Designing a minibinder against a Flavobacterium TonB C-terminal domain

The binder covers a patch of β-strands on its target, together with a nearby loop and part of a helix. The surface mixes hydrophobic side chains with arginines and exposed backbone. The target is a TonB C-terminal domain-containing protein from an unclassified Flavobacterium.

Target sequence: MKNLLLSLSLLLSLTALSQEKGIETEIANASFQTVPETDNTIYNTPELRPEFPGGITAFLQFVSTRFVTPATTEAINGNLLVTFVIEKDGTLTDIKVLRDLGFGTGQEAVRVLQQSPKWKAGIQNGRPVRTRFSLPIRIVTTPDTPAETGK

Starting binder, 63 residues: MSEEYYKMFFQSVNEMPERPEEMTPEELREAIRLAKKGGGDELYEQAAIILEVYLEMKEEAEQ

The predicted pose of the binder on its target:
């Protein structure tokens, strides 16, 4: 009877100690290895730039052919500035008007950009990344009377 | 040295400095000068126009 009780007590102590140590090590390692997040950083200067189908010239032509200049009672002469994000899948999001000229010109720029075909995404470290792009649109309007004085 | 700095950034998306919104008016004027030296390239021409808008916005904020 005495020898049997001593043997059982020793076995229980050894087993409990070994199990606790192994479990804590496993949990710590697992937490470092299970970060599945993709890089959602928006790059301004990726290694490879995003590209509209046909390049920058085709993009500027896409905008110019679709942008409807408003009829206004005042002359407009300035640069509308818009930024947007080219997503990893080439779609455009987060379209912001940084400099609006008023008269609905900012909204018209947003409308046109929403019609964009997919771009080729920017590339960083061999992977597609989100990229910020800036677009200036020059708007010059003349009301019924020319903006020049001295006619 | 500052010319080499801006050349590094002008080979980026739409040939822009990394953070034009954080640039001082003096930095913007120099970047505009460098972009215009690239002349004939649509990306450099677009960059100059964009930087001019940033400069205008900063000068308006100074009053």
């Amino acid at each position: 009877m005495k020898n049997l009780l001593l043997s059982l007590s020793l076995l229980l102590s050894l087993t409990a100690l070994s199990q606790e140590k192994g479990i804590e090590t496993e949990i710590a390692n697992a937490s470092f290895q299970t970060v599945p997040e993709t890089d959602n950083t928006i790059y301004n200067t990726p290694e490879l730039r995003p590209e509209f189908p046909g390049g920058i010239t085709a993009f500027l032509q896409f905008v110019s052919t679709r942008f409807v200049t408003p009829a206004t009672t005042e002359a407009i002469n300035g640069n509308l500035l818009v930024t947007f994000v080219i997503e990893k899948d080439g779609t455009l999001t987060d379209i912001k008007v940084l400099r609006d000229l008023g008269f609905g010109t900012g909204q018209e720029a947003v409308r046109v950009l929403q019609q964009s075909p997919k771009w080729k995404a920017g590339i960083q470290n061999g992977r597609p990344v989100r990229t910020r792009f800036s677009l200036p649109i020059r708007i010059v309007t003349t009301p019924d009377t020319p903006a020049e004085t001295g006619k | 040295m500052s010319e080499e700095y801006y050349k590094m950034f002008f080979q980026s998306v739409n040939e822009m400095p990394e953070r034009p919104e954080e640039m001082t008016p003096e930095e913007l004027r120099e970047a505009i000068r460098l972009a215009k030296k690239g002349g004939g390239d649509e990306l450099y021409e677009q960059a100059a126009i964009i930087l001019e808008v940033y400069l205008e916005m900063k000068e308006e904020a100074e009053q």

Every structure and outcome here is a computed prediction, untested by experiment. The binder lays its last helix across the strands, while a stretch around its first loop and second helix meets the target's loop and a strand edge. All swaps are in the binder, and each design is built on and compared with the incumbent, the best so far.

1. What happens with Val53Ala and Glu60Arg, both in the last helix? Val53 rests against target Asn79, Leu81 and Arg99, and Glu60 forms a salt bridge with that arginine. The design underperforms the start badly in silico, with no reliable pose. Alanine offers less surface and arginine puts like charges together, so either could be responsible.

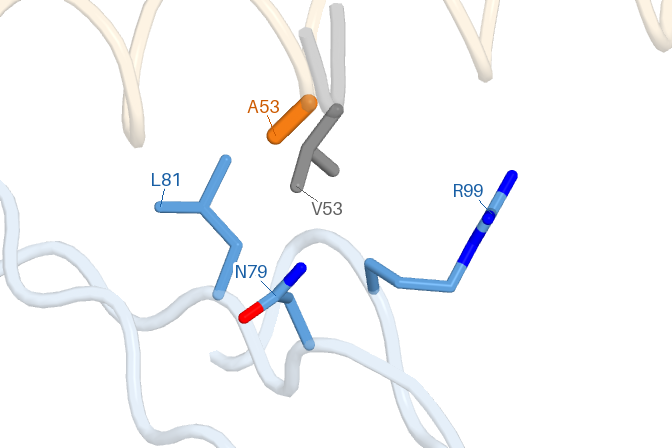
Val53Ala overlaid on the earlier pose near target Asn79, Leu81 and Arg99, with the old side chain gray, the new one orange and target residues blue. In every panel, a dashed line is a polar contact in that particular model; some don't hold up in repeat predictions, and the text doesn't count them.

2. How do Gln46Phe and Met57Asp fare in the same helix? Gln46 touches target Leu60 and Pro136, while Met57 lies against target Arg99. The pair is predicted to destabilize the complex, and its placement is uncertain. Phenylalanine cannot hydrogen-bond as glutamine can, and aspartate, though opposite in charge to Arg99, may be too short to replace methionine's packing.

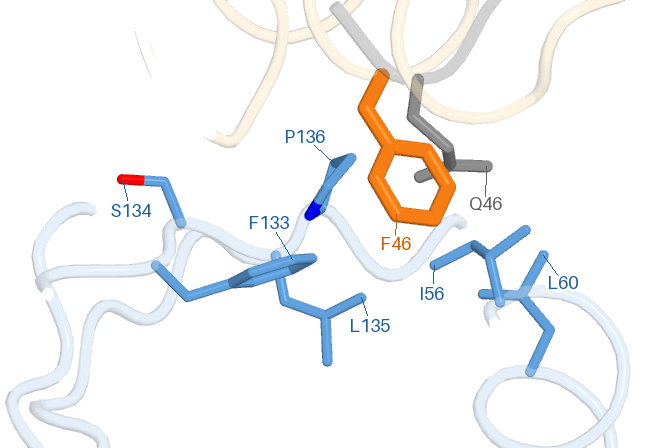
Gln46Phe amid target Ile56, Leu60 and Phe133 through Pro136.

3. What about Ser12Asp in the loop and Glu15Gly in the second helix? Ser12 touches target Thr45, and Glu15 only grazes target Arg49. This design outperforms the start in silico and becomes the incumbent. Asp12 meets target Asn44 and hydrogen-bonds through its backbone to Arg49, while Gly15 stays marginal. Binder Val13 gains a backbone bond with Asn44, although binder Leu43 leaves target Ile56. Together the swaps may seat this stretch better against the target's loop.

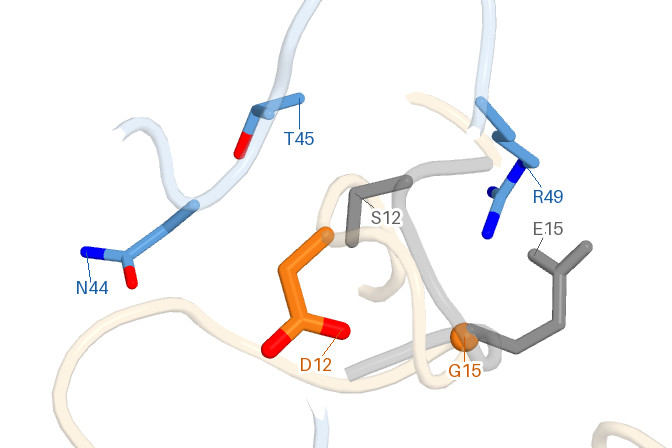
Ser12Asp and Glu15Gly beside target Asn44, Thr45 and Arg49.

4. What comes of Glu42Leu with Met57Tyr? In the last helix, Glu42 touches and hydrogen-bonds to target Thr57, and Met57 still leans on target Arg99. The complex is predicted to be strongly destabilized, and no trustworthy pose emerges. Leucine cannot make that hydrogen bond, and a rigid ring may fit poorly where flexible methionine lay.

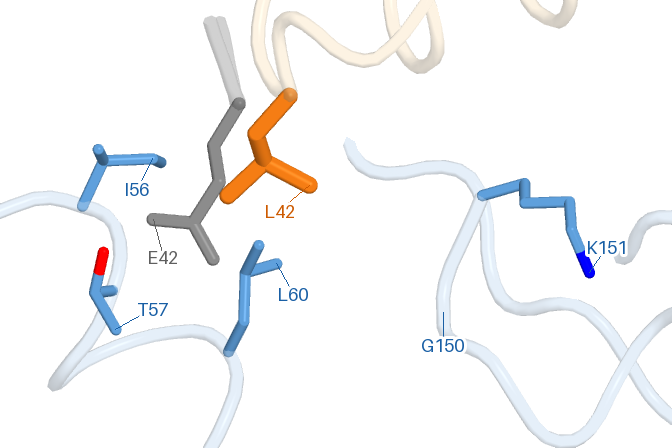
Glu42Leu with target Ile56, Thr57, Leu60, Gly150 and Lys151.

5. And if Glu42Leu comes with Met57Arg, altering the same contacts with target Thr57 and Arg99? Again the design falls far below the incumbent in silico, without a dependable pose. Arginine could repel Arg99, but Glu42Leu is common to both designs and might account for both losses.

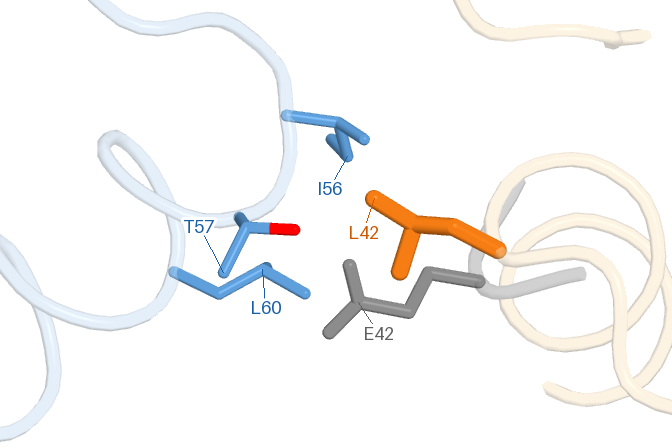
Glu42Leu overlaid on the earlier pose near target Ile56, Thr57 and Leu60.

6. What do Asp12Glu and Gln46Glu do? Asp12 lies against target Asn44 with its backbone bonded to Arg49, and Gln46 touches target Leu60 and Pro136. A large destabilization is predicted, leaving the binder's position unresolved. Extra length at 12 may disturb the loop's fit, or a negative charge at 46 may be costly beside those nonpolar neighbors.

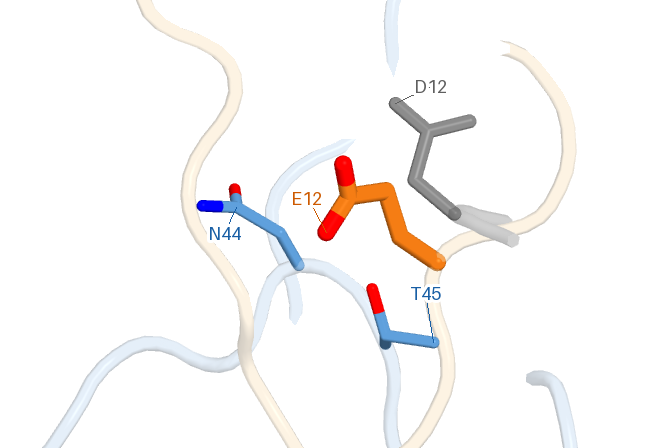
Asp12Glu overlaid on the earlier pose beside target Asn44 and Thr45.

7. How does Gly15Gln with Gln46Ile compare? Gly15 brushes target Arg49, while Gln46 spans target Leu60 and Pro136. The design underperforms by a wide margin in silico. The binder shifts, Gln15 finds no lasting partner, and Ile46 retains only Pro136. Binder Val13 also parts from target Asn44, Pro46 and Pro50. Short, branched isoleucine may lack the reach this site needs, though losing glycine could matter too.

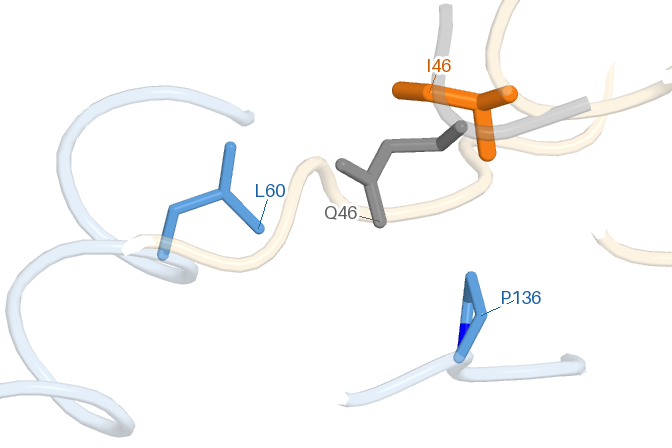
Gln46Ile with target Leu60 and Pro136.

8. What follows from Asp12Asn and Tyr54Ile? Asp12 contacts target Asn44 and Arg49, and Tyr54, in the last helix, covers target Leu81. The pair is predicted to destabilize the complex severely, and no credible pose is found. One swap removes a charge near an arginine and the other an aromatic ring, and this design cannot separate their effects.

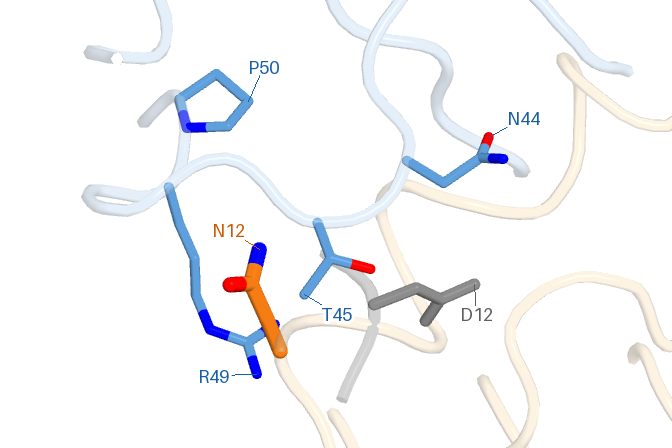
Asp12Asn overlaid on the earlier pose near target Asn44, Thr45, Arg49 and Pro50.

9. What of Phe10Leu and Tyr54Trp? Phe10, in the first helix, skims target Arg49, and Tyr54 sits on target Leu81. In silico, this design underperforms the incumbent. Leu10 remains peripheral, while Trp54 reaches both Leu81 and target Leu98. The pose moves, however, detaching binder Val13 from the target's loop and bringing binder Arg19 near target Arg132. That meeting of like charges may outweigh the added packing.

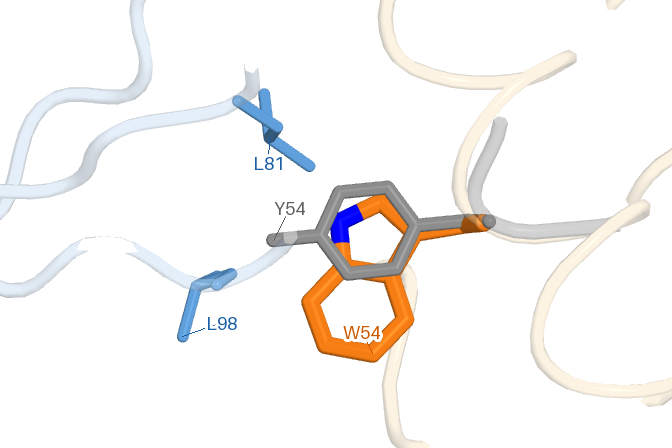
Tyr54Trp with target Leu81 and Leu98, the old binder overlaid on the new pose.

10. Where do Pro20Ala and Gln46Arg lead? Pro20, in the second helix, has no persistent target contact, and Gln46 touches target Leu60 and Pro136. The design is predicted to stabilize the complex greatly and becomes the incumbent. Arg46 lies along target Phe133 and Pro136 and hydrogen-bonds to the backbone of Ser134. Binder Gln11, Asp12 and Asn14 gain contacts with target Arg49, Thr45 and Arg132 respectively, while Val13 lets go of the target's loop. Arginine plausibly supplies the mix of reach and hydrogen-bond donors that phenylalanine, glutamate and isoleucine lack. Ala20 stays off the target but could help by altering the binder's backbone.

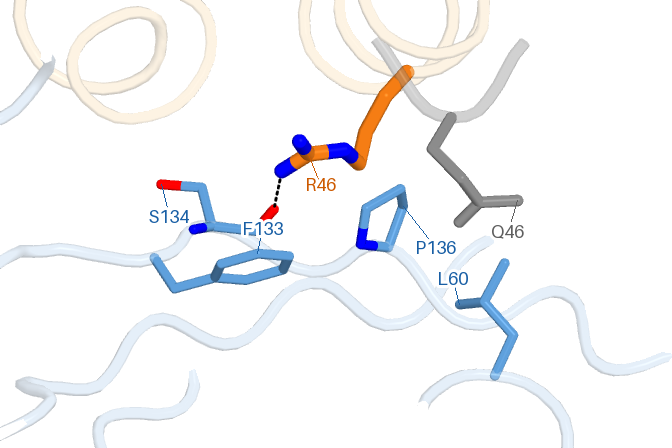
Gln46Arg with target Leu60, Phe133, Ser134 and Pro136.

11. What is the effect of Gln11Ala with Met16Leu? Gln11, ending the first helix, bonds through its backbone to target Arg49, while Met16, in the second, has no regular partner on the target. The design roughly ties in silico, so the incumbent stays. Ala11 loses the bond and just grazes target Thr45, and Leu16 remains uninvolved. That bond appears dispensable.

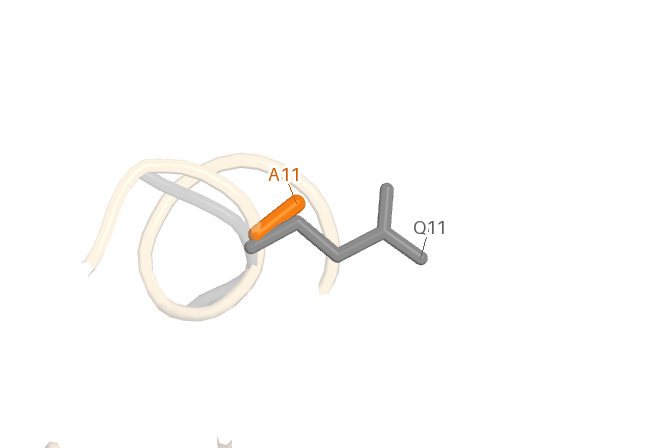
Gln11Ala, with the old binder overlaid on the new pose and no target residue near enough to draw.

12. Does it matter if Gln11Ala comes with Phe9Gln instead? Gln11's bond to target Arg49 is again in question, and Phe9, in the first helix, makes no sustained target contact. Predicted stability is essentially unchanged, and neither swap is kept. Gln9 stays clear and Ala11 brushes target Thr45 and Arg49, suggesting that these side chains contribute little.

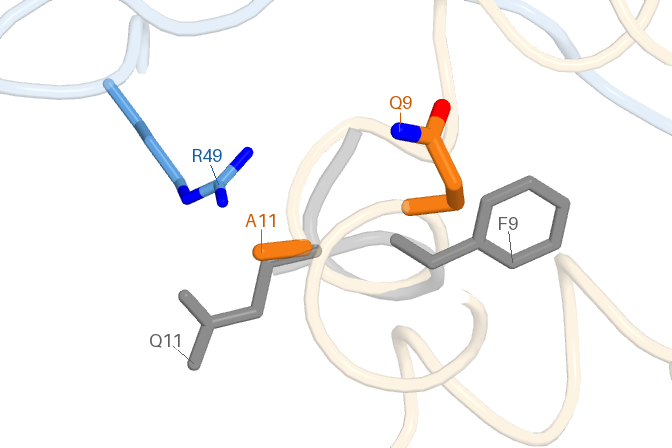
Gln11Ala and Phe9Gln with target Arg49.

13. And Gln11Ala with Glu62Gln? Gln11 has its backbone bond to target Arg49, while Glu62, near the binder's end, has no steady target partner. This design underperforms heavily in silico. Ala11 settles against target Thr45, and binder Asp12 trades its bond to Thr45 for one to Asn44. Binder Asn14 gains a backbone bond with target Ser134 but leaves Arg132 and Phe133. Earlier tolerance of Gln11Ala casts suspicion on Glu62Gln, yet Gln62 makes no contact that explains the loss.

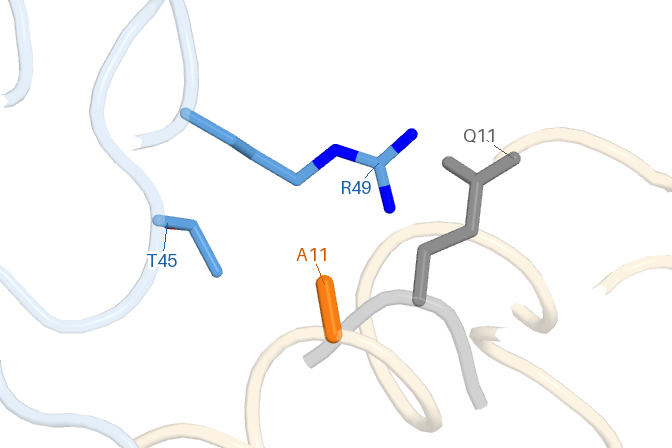
Gln11Ala with target Thr45 and Arg49.

14. How about Gln11Ala with Ile49Ala? Gln11 bonds to target Arg49, and Ile49, in the last helix, nestles against target Asn79 and Pro136. The prediction is a sharply destabilized complex. Ala11 hardly reaches target Thr45, and Ala49 keeps only Pro136. Binder Asp12 loses its Thr45 bond, and Asn14 leaves target Arg132 and Phe133. Lost hydrophobic bulk at 49 is a plausible cause, although the previous design shed those other contacts with Ile49 intact.

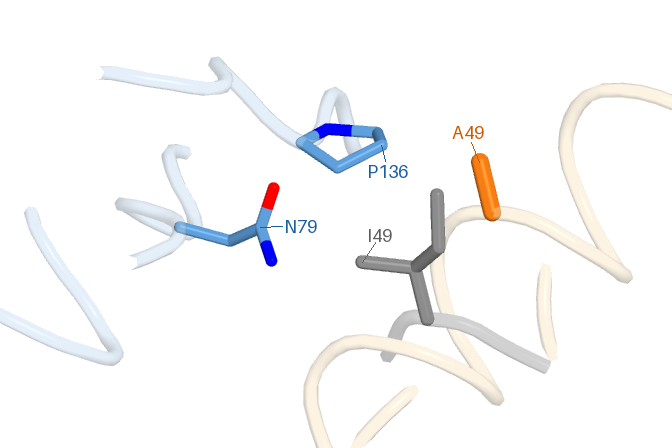
Ile49Ala with target Asn79 and Pro136.

15. What do Glu22Lys and Tyr54Ile bring? Glu22, in the second helix, lies off the interface, and Tyr54 covers target Leu81. The design performs about level with the incumbent in silico and does not replace it. Lys22 stays away, and Ile54 scarcely meets Leu81. Binder Pro17 now touches Leu81, perhaps compensating, while Gln11 and Val53 add contacts with target Arg49 and Asn79 respectively. Tyrosine therefore seems replaceable in this background.

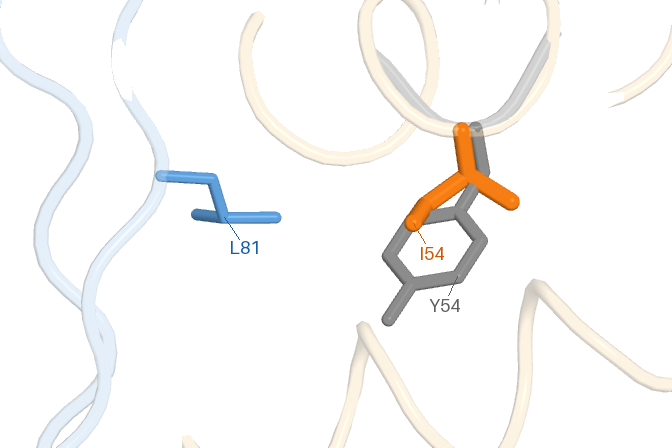
Tyr54Ile beside target Leu81, the old binder overlaid on the new pose.

16. What happens with Asp12Ser and Asn14Tyr? Asp12 hydrogen-bonds to target Thr45. Asn14, in the second helix, lies against target Arg132 and Phe133 and bonds with Ser134 through both side chain and backbone. The swaps are predicted to destabilize the complex greatly. The binder shifts, Ser12 disengages, Tyr14 holds only Phe133, and binder Leu43 leaves target Arg49. Losing polar anchors on both loop and strand probably contributes.

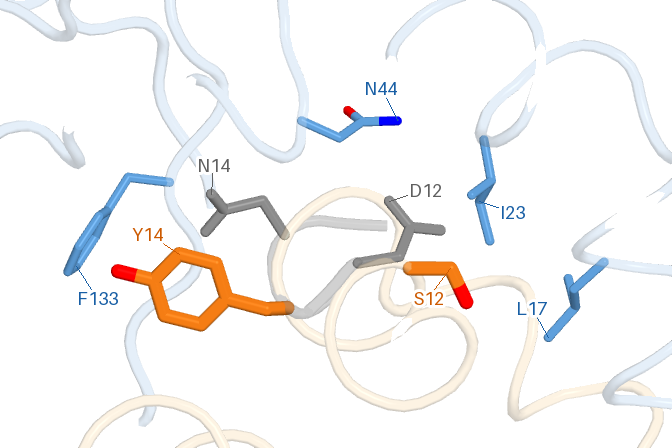
Asn14Tyr and Asp12Ser with target Leu17, Ile23, Asn44 and Phe133, the old binder overlaid on the new pose.

17. What if Asn14Tyr accompanies Glu42Trp? Asn14 grips target Arg132 through Ser134, and Glu42 now rests against target Ile56. In silico, the design underperforms by a long way. Tyr14 touches Phe133 and Ser134 and keeps its backbone bond, but the side-chain bond is gone. Trp42 meets target Arg49, which binder Leu43 leaves, and binder Asp12 loses target Thr45. Either bulky ring could upset the fit.

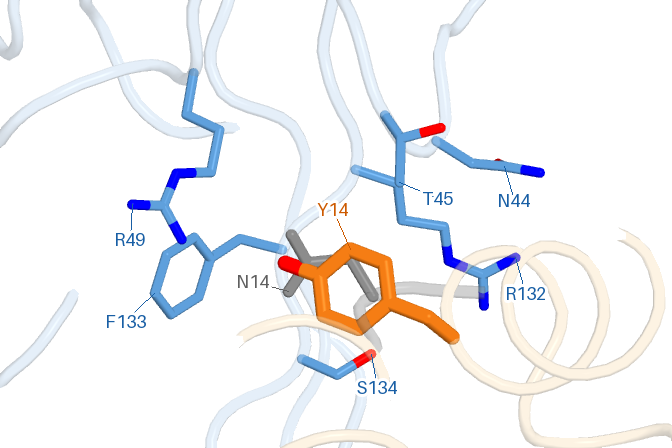
Asn14Tyr with target Asn44, Thr45, Arg49, Arg132, Phe133 and Ser134.

18. How do Asn14Asp and Tyr54Trp fare? Asn14 holds the target's strand edge at Arg132 through Ser134, and Tyr54 covers target Leu81. The complex is predicted to be much less stable. Asp14 keeps asparagine's contacts and adds a salt bridge with target Arg49, but Trp54 only skims Leu81, and binder Asp12 loses its bond to target Thr45. The charge may be costly to bury, or tryptophan may fit poorly; the contacts do not settle it.

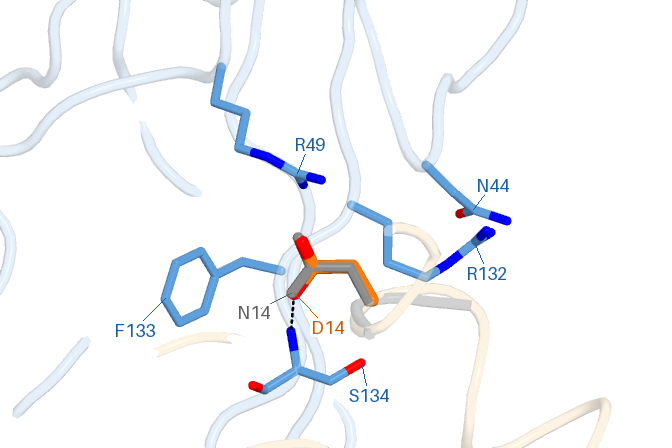
Asn14Asp with target Asn44, Arg49, Arg132, Phe133 and Ser134.

The overall best is design 10, carrying Ser12Asp, Glu15Gly, Pro20Ala and Gln46Arg. It far outperforms the start in silico, and its interface is predicted with confidence.

Final sequence: MSEEYYKMFFQDVNGMPERAEEMTPEELREAIRLAKKGGGDELYERAAIILEVYLEMKEEAEQ

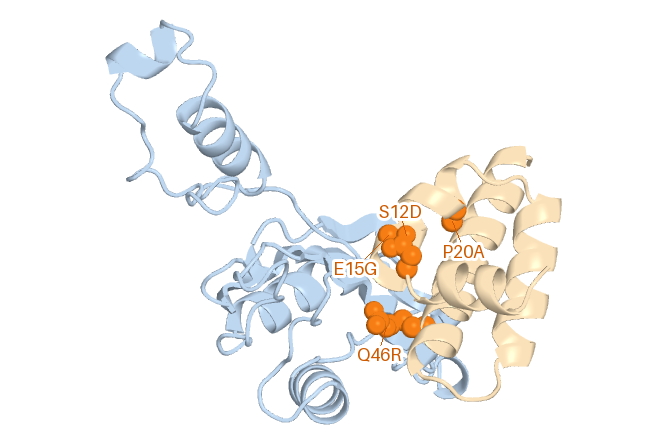
The final complex, with the target pale blue, the binder pale orange and side chains that differ from the start as orange spheres.

What does this target want from a binder? Since the swaps came in pairs, single-position preferences remain inferences. At the strand edge around target Ser134, the predictions favor side chains that hydrogen-bond to backbone: a long arginine at binder position 46 and a compact, neutral asparagine at 14. Beside target Thr45, they favor aspartate at 12. Across target Asn79, Leu81 and Pro136, they favor hydrophobic coverage from binder Ile49, Ile50 and Val53, with some latitude at 54. Around target Arg99, they favor keeping binder Met57 for packing and Glu60 for its opposite charge.

The predictions argue against shrinking binder positions 49 and 53, placing positive charges near target arginines, putting aromatic rings at 14 or 46 or tryptophan at 54, and trading Glu42 for a hydrophobic residue. Binder positions 9, 11, 16 and 22 appear tolerant, but the result with Glu62Gln cautions against assuming that every residue off the interface is free to change.